Side-chain changes in a nanobody designed against ClpS

The target is a ClpS core domain-containing adaptor protein from Micromonosporaceae, possibly a single domain of it.

Target sequence: MTIVWDDPVNLMSYVTWVFQKLFGYSKEKAEQLMMDVHTKGKAVVSTGARERMEMDANQLHGYGLWATVDRA

Starting nanobody (the binder), numbered sequentially along the chain: QVQLQESGGGLVQPGGSLRLSCAASGLTISLYMMGWFRQAPGKEREFVAMITSRGSYADYADSVKGRFTISRDNGKNTVYLQMDSLKPEDTAVYYCAALGRRAYDYRTPSSYDSWGQGTQVTVSS

Here is the predicted structure of the unmutated complex.
Amino acid sequence: MTIVWDDPVNLMSYVTWVFQKLFGYSKEKAEQLMMDVHTKGKAVVSTGARERMEMDANQLHGYGLWATVDRA
Amino acid sequence: QVQLQESGGGLVQPGGSLRLSCAASGLTISLYMMGWFRQAPGKEREFVAMITSRGSYADYADSVKGRFTISRDNGKNTVYLQMDSLKPEDTAVYYCAALGRRAYDYRTPSSYDSWGQGTQVTVSS
């Protein structure tokens, strides 16, 4: 799993846009994930093989987001 | 220059409590995910706890869940570790650390860019 974590710097609208751009999510899906980050402190934004999850995390880092890879 | 300074360690009996503090300077901790690690003699540093930048989420090693509580006071630029129900196996040097912005895994010491000097916790009768 790739997990995005809450941070005080990035605007909610920016986070939503990043999720749409990187993962091709609908605006509604991207907003739901962003709200989980904001309200719950984290959201699972993608799943798959570890190498793909590390690629996704690296892309998210390039946009200035906190992103980690976890098993399961 | 970044400095993290732990304090609050000491000698305590089994079942006792300690509260560790980690005061930061040269780094604004409200911008960072923060962690506590520990290292017993002859062992590698092991993950103890992590807390998100706003304190909205915390995670713990299985061995300390329910006994330890990580918290932060961003106004004081300080992270805390409340340790209750202490056991002899909790004896170690405890370190606070700031997670690297590009880290993939908050449980791995190499993912942390800044470290404190450590404070000794000894649990013995």

All structures here are computed, and the effect of each change is inferred from how a model rates the predicted interface, not from measurement.

The first variant is R54K+L99I+R101T. In the starting binder, R54 of CDR2 forms a salt bridge with target D6, hydrogen-bonds to the backbone of D7 and lies against P8. In CDR3, L99 and R101 rest on target W66, and R101 also hydrogen-bonds to the backbone of G64. From what the model says, these changes likely diminish binding greatly. The variant cannot be placed reliably on the target. Lysine offers fewer hydrogen bonds than arginine, and β-branched side chains may cover W66 poorly, but the effects cannot be separated.

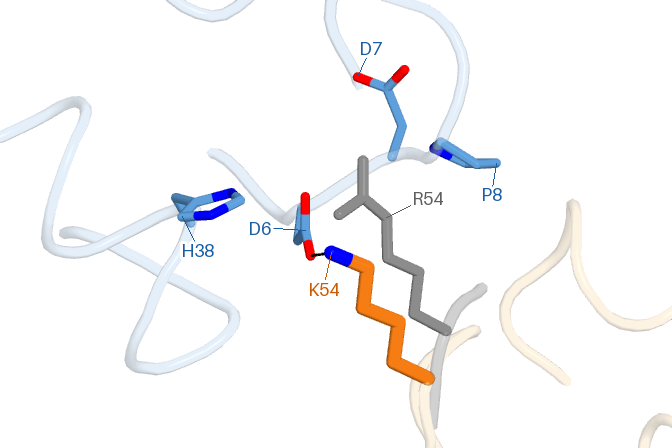
R54K beside target D6, D7, P8 and H38, with the old side chain gray, the new one orange and target residues blue. These views use one predicted model apiece and draw its polar contacts as dashes; a bond that most other predictions lack is treated as absent in the text.

In S56A+Y104W, binder S56 of CDR2 only grazes target D6, K40 and G41. Y104 of CDR3 lies along target helix residues A57, N58 and H61, while its backbone hydrogen-bonds to that of strand residue V69. Predicted binding drops. A56 meets K40, and W104 keeps the backbone bond but lies against E54 and N58, leaving A57 and H61. Binder R54 also loses P8. The indole may be too bulky here, although S56A could share the responsibility.

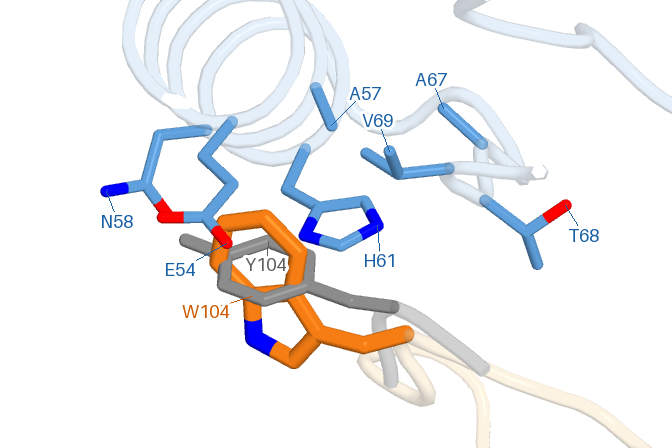
Y104W with target E54, A57, N58, H61 and V69.

Y104L alters the same tyrosine alone, replacing the ring that lies along the target helix. This variant should bind more avidly than the starting design, and it becomes the best design so far. L104 keeps the backbone bond to V69 and touches E54 in place of the tyrosine's partners. A compact hydrophobic side chain may let the loop settle more comfortably between helix and strand, even though it touches less of the helix.

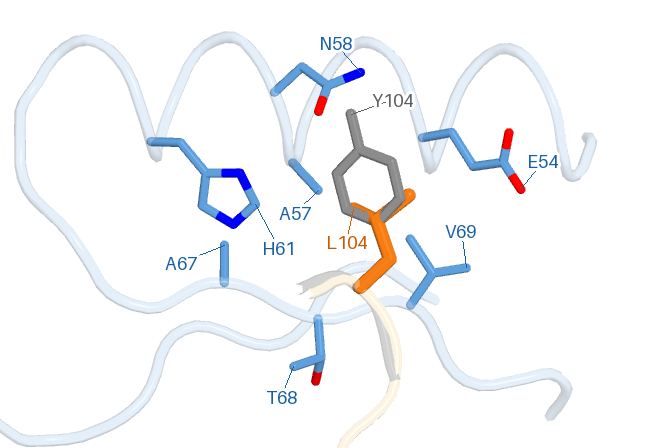
Y104L with target E54, A57, N58, H61 and V69.

S56K+R101F is made on this leucine design, where binder S56 hydrogen-bonds to target D6 and R101 contacts G64 and W66. Of the two designs, the better predicted binder is the variant, and both changes are kept. F101 lies against target H61, G64, L65 and W66, while K56 only skims D6 and H38 through G41. Binder S53 gains a hydrogen bond to the D6 backbone, R54 loses P8, and A103 loses its backbone bond to H61. A phenyl ring plausibly suits this largely aromatic and nonpolar patch, but neither change is tested alone.

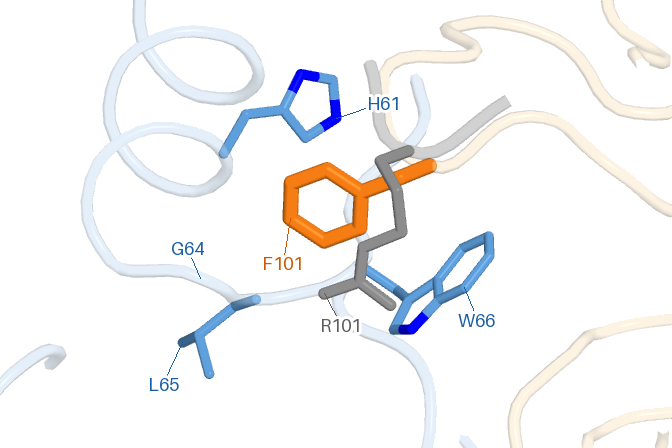
R101F with target H61, G64, L65 and W66.

L31Y changes a CDR1 leucine that just brushes target P8, V9 and W66. According to the model, it likely has little effect on binding, and it is not kept. Y31 rests on P8 and V9, and binder R54 gains a hydrogen bond to the H38 backbone. Closer contact with this target loop apparently brings no net benefit.

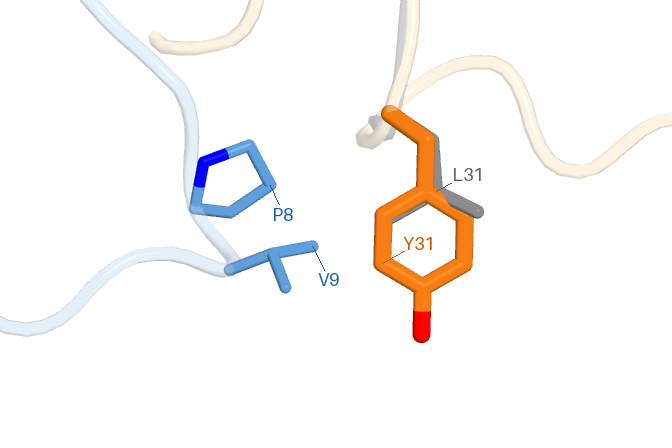
L31Y with target P8 and V9.

S30R+L31R+Y106W replaces binder S30, which is marginally in reach of target P8, the lightly engaged L31, and Y106 of CDR3, which rests on target W5. Computed binding falls sharply. R30 meets P8 and hydrogen-bonds to its backbone. R31 forms a salt bridge with D7, touches V9 and hydrogen-bonds with G64 and W66, while W106 contacts W5 and T68. Elsewhere, binder M50 leaves W5, Y57 loses its hydrogen bond to target K42, and R107 loses its salt bridge with target D70. The larger side chains may win their contacts by displacing the binder from its seat around W5.

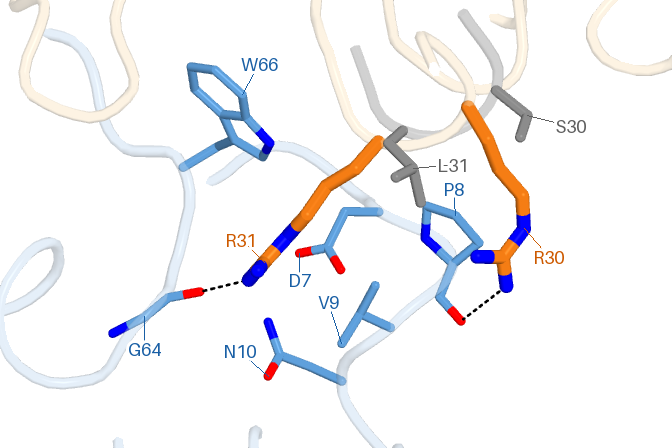
S30R and L31R with target D7, P8, V9, G64 and W66.

Y57I replaces a CDR2 tyrosine that lies against target W5 and K42 and hydrogen-bonds to the latter. The variant should bind less avidly than the best design so far. I57 still touches both residues and reaches G41, as does binder K56, but the bond to K42 is gone, along with that from binder S53 to D6. The site probably prefers tyrosine because it combines a flat face for the tryptophan with a hydroxyl for hydrogen bonding.

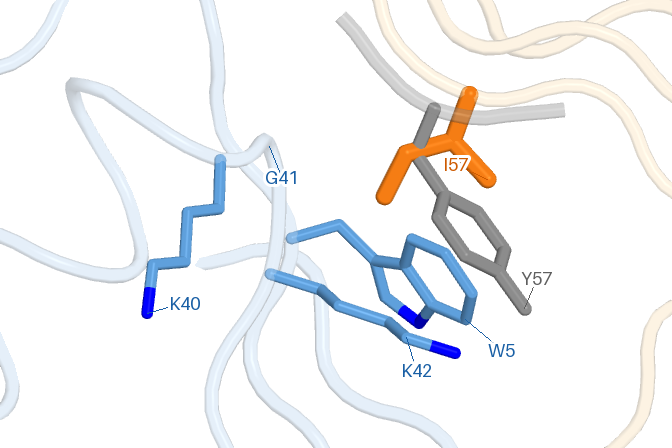
Y57I with target W5, K40, G41 and K42.

D105N removes the charge from a CDR3 residue that hardly reaches target T68. Between this variant and the best design so far, neither is clearly the better predicted binder, so D105 stays. The asparagine is just as remote from T68, which suggests that the charge matters little to the interface.

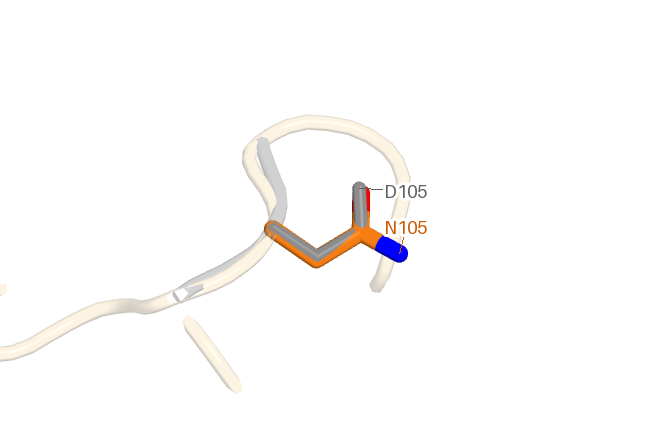
D105N, with no target residue close enough to be drawn.

Y106V shrinks the CDR3 side chain that rests on target W5. From what the model says, it likely leaves binding about the same, and it is not adopted. V106 still meets W5. Binder R54 gains a bond to the H38 backbone, while L104 leaves E54 and the R107 salt bridge with D70 disappears. A small hydrophobic group seems sufficient here, and that salt bridge appears dispensable.

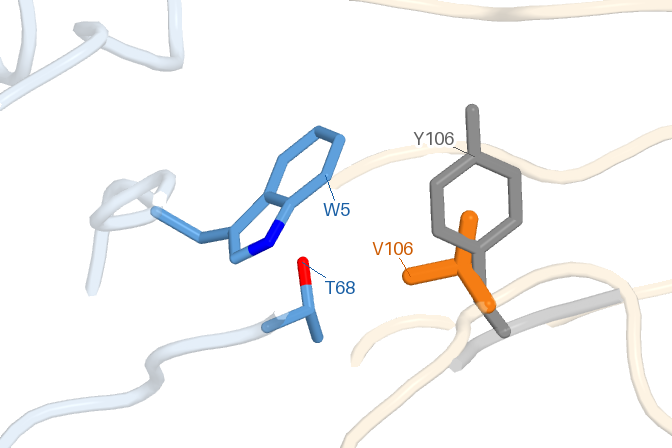
Y106V with target W5 and T68.

M33Y+Y57Q+F101Y alters binder M33 of CDR1, which lies against target W5, Y57, which engages W5 and K42, and F101, which covers H61 and G64 through W66. Predicted binding drops steeply, and the model finds no dependable arrangement of the complex. Losing the ring at 57 is a plausible contributor, given Y57I, but crowding at 33 or an added hydroxyl at 101 could also matter.

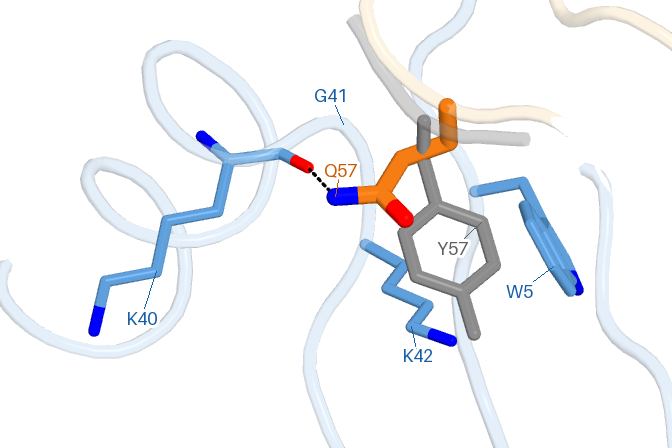
Y57Q with target W5, K40, G41 and K42.

K56R+F101I replaces the binder lysine that skims target D6 and H38 through G41, together with the phenylalanine beside W66. This variant is expected to bind less avidly than the best design so far. R56 hydrogen-bonds to the H38 backbone, but I101 retains only W66. Binder A103 regains its bond to H61, and S53 loses its bond to D6. The reduced coverage of H61, G64 and L65 is a likely cause, though the arginine's part is not isolated.

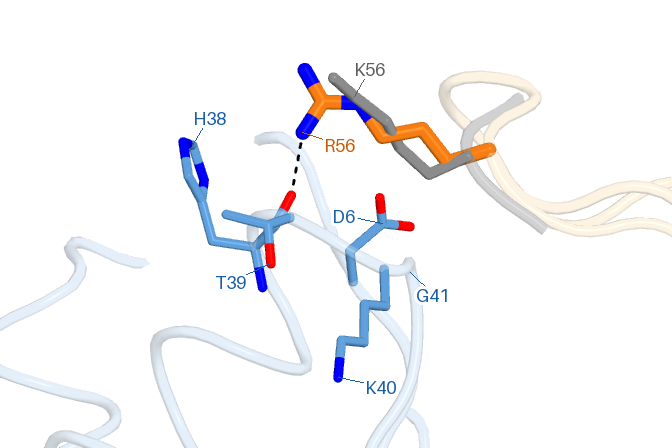
K56R with target D6, H38, T39, K40 and G41.

L31W puts tryptophan in place of the binder leucine at the fringe of target P8, V9 and W66. Of the two designs, the model expects the best design so far to bind better. W31 rests on V9 without the P8 contact that tyrosine makes. The contacts do not fully explain the loss, but the larger ring may fit this edge awkwardly.

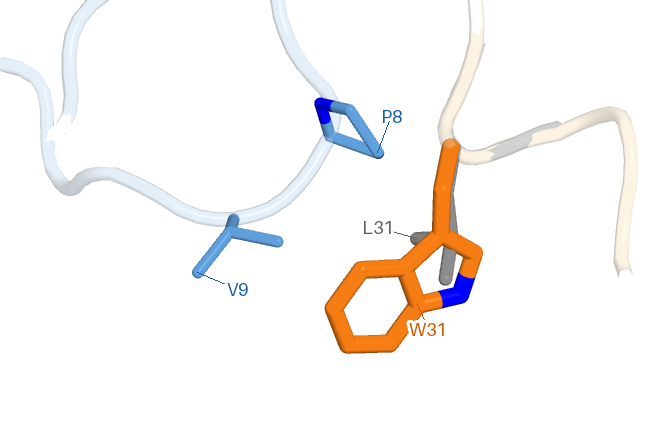
L31W with target P8 and V9.

S30G+R102Y+Y106V changes binder S30 near target P8, R102 of CDR3 against target H61, and Y106 against W5. By the model's account, the combination likely enhances binding, and all three changes are carried forward. G30 stays marginal, Y102 lies on H61 and V106 on W5. Binder R54 gains the bond to the H38 backbone, while the S53 bond to D6 and the R107 salt bridge are lost. Because Y106V alone is about neutral, the gain probably involves one or both of the other changes. Tyrosine could pair well with the histidine ring, and glycine could ease the shape of CDR1.

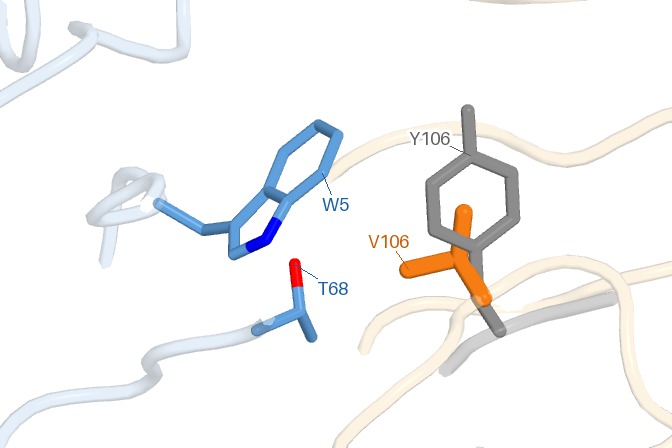
Y106V with target W5 and T68.

Y102S+L104N replaces the binder tyrosine on target H61 and the leucine whose backbone bonds to V69. Modelled binding drops greatly. S102 scarcely reaches H61, whereas N104 preserves the backbone bond. That bond is evidently not enough, and the loss of the ring, of the leucine's hydrophobic surface, or of both is the probable cost.

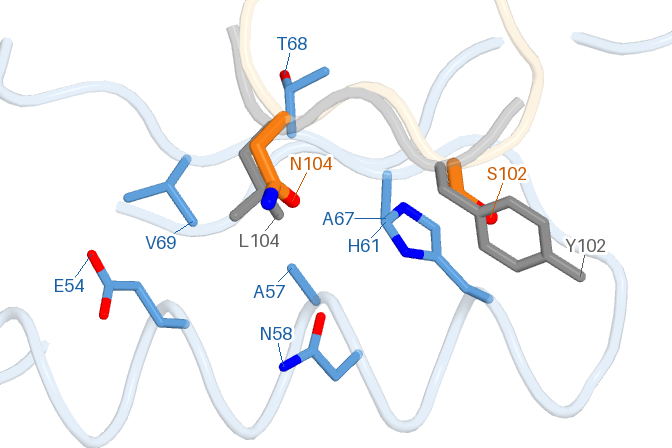
Y102S and L104N with target E54, A57, N58, H61 and V69.

G30W+L104Y enlarges binder G30, at the edge of target P8, and restores the original tyrosine in place of the leucine paired with V69. The variant should bind less avidly than the best design so far. W30 lies on P8, and Y104 contacts A57 and H61 while keeping the backbone bond. The result agrees with the earlier preference for leucine at 104, although the tryptophan may contribute.

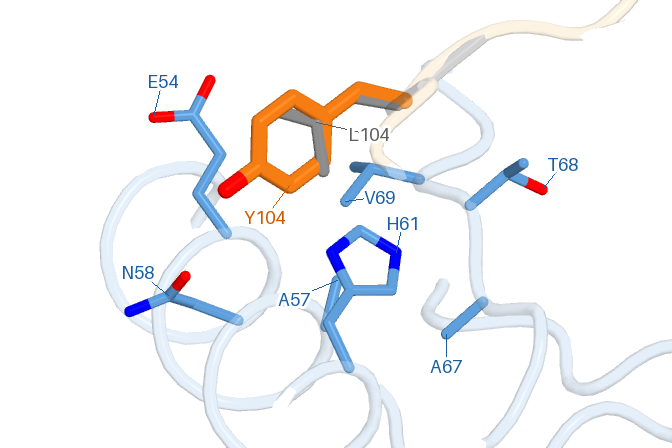
L104Y with target A57, H61 and V69.

M33G+L104M removes the binder side chain that now touches both target W5 and W66, and replaces the leucine beside V69. Of the two designs, the better predicted binder is by far the best design so far. The variant has no trustworthy modelled position on the target. Glycine probably leaves a gap beside the tryptophans, but the flexible methionine at 104 cannot be ruled out.

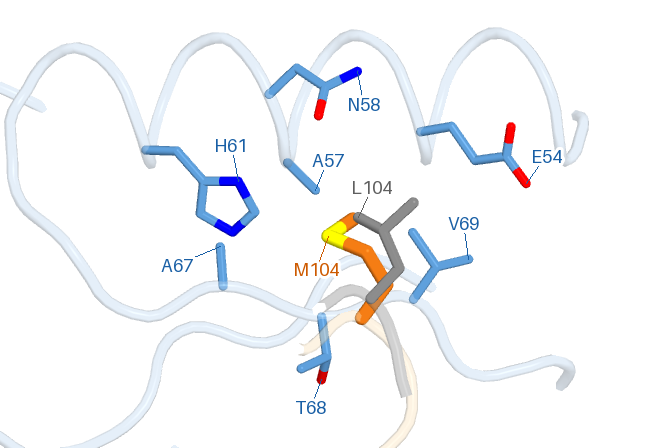
L104M, overlaid on the earlier design's pose, with target E54, A57, N58, H61 and V69.

L99Y+Y102W enlarges binder L99, on target W66, and Y102, on H61. From what the model says, these changes likely weaken binding severely. Both new rings keep the same partners, so the contacts do not explain the result. Crowding or strain within CDR3 is one possibility.

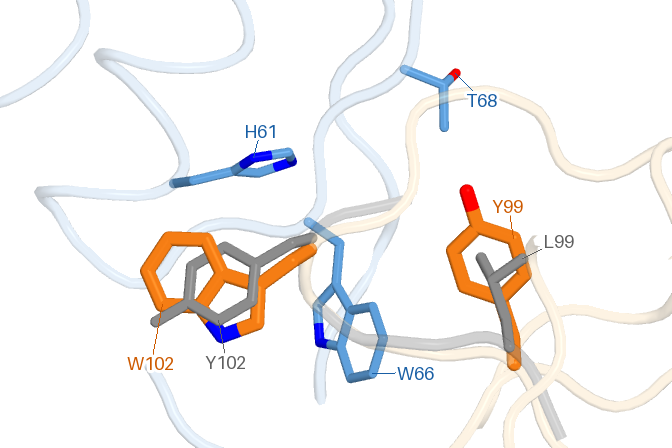
L99Y and Y102W with target H61, W66 and T68.

The best design overall carries S30G+S56K+R101F+R102Y+Y104L+Y106V. It is predicted to bind far better than the starting nanobody, with a confidently modelled interface.

Final sequence: QVQLQESGGGLVQPGGSLRLSCAASGLTIGLYMMGWFRQAPGKEREFVAMITSRGKYADYADSVKGRFTISRDNGKNTVYLQMDSLKPEDTAVYYCAALGFYALDVRTPSSYDSWGQGTQVTVSS

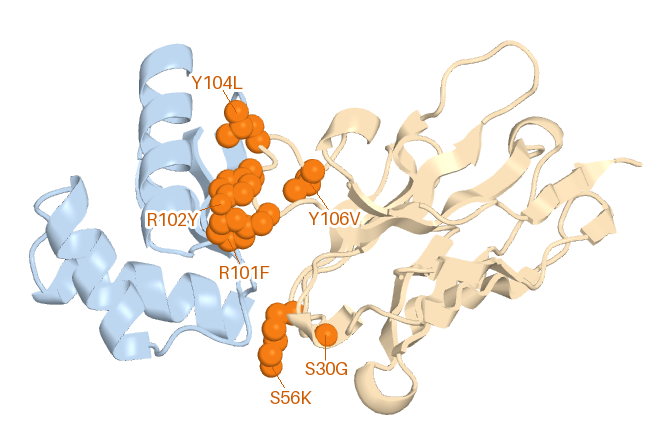
The final complex, with the target pale blue, the binder pale orange and side chains that differ from the start as orange spheres.

The predictions favor a binder that surrounds the target's W5 and W66 with well-fitted hydrophobic and aromatic side chains. Binder M50, T52, Y57 and V106 meet W5, while Y32, L99 and F101 meet W66, and M33 touches both. Phenylalanine at 101 extends this cover to target H61, G64 and L65, and tyrosine at 102 adds a ring against H61. At 104, leucine is preferred to tyrosine, with the backbone bonded to target V69. The favored design also keeps binder R54, paired with target D6 and H38, and the Y57 hydrogen bond to K42, whereas the charge at 105 and the salt bridge to D70 seem optional.

The predictions argue against tryptophan at 31 and isoleucine at 57. Less certainly, since these changes come only in combinations, they also discourage bulky residues at 30, replacing M33 or L99, losing the rings at 101 and 102, and tryptophan at 102, 104 or 106. Extra contacts around target P8 and V9 bring no predicted gain in any variant that makes them.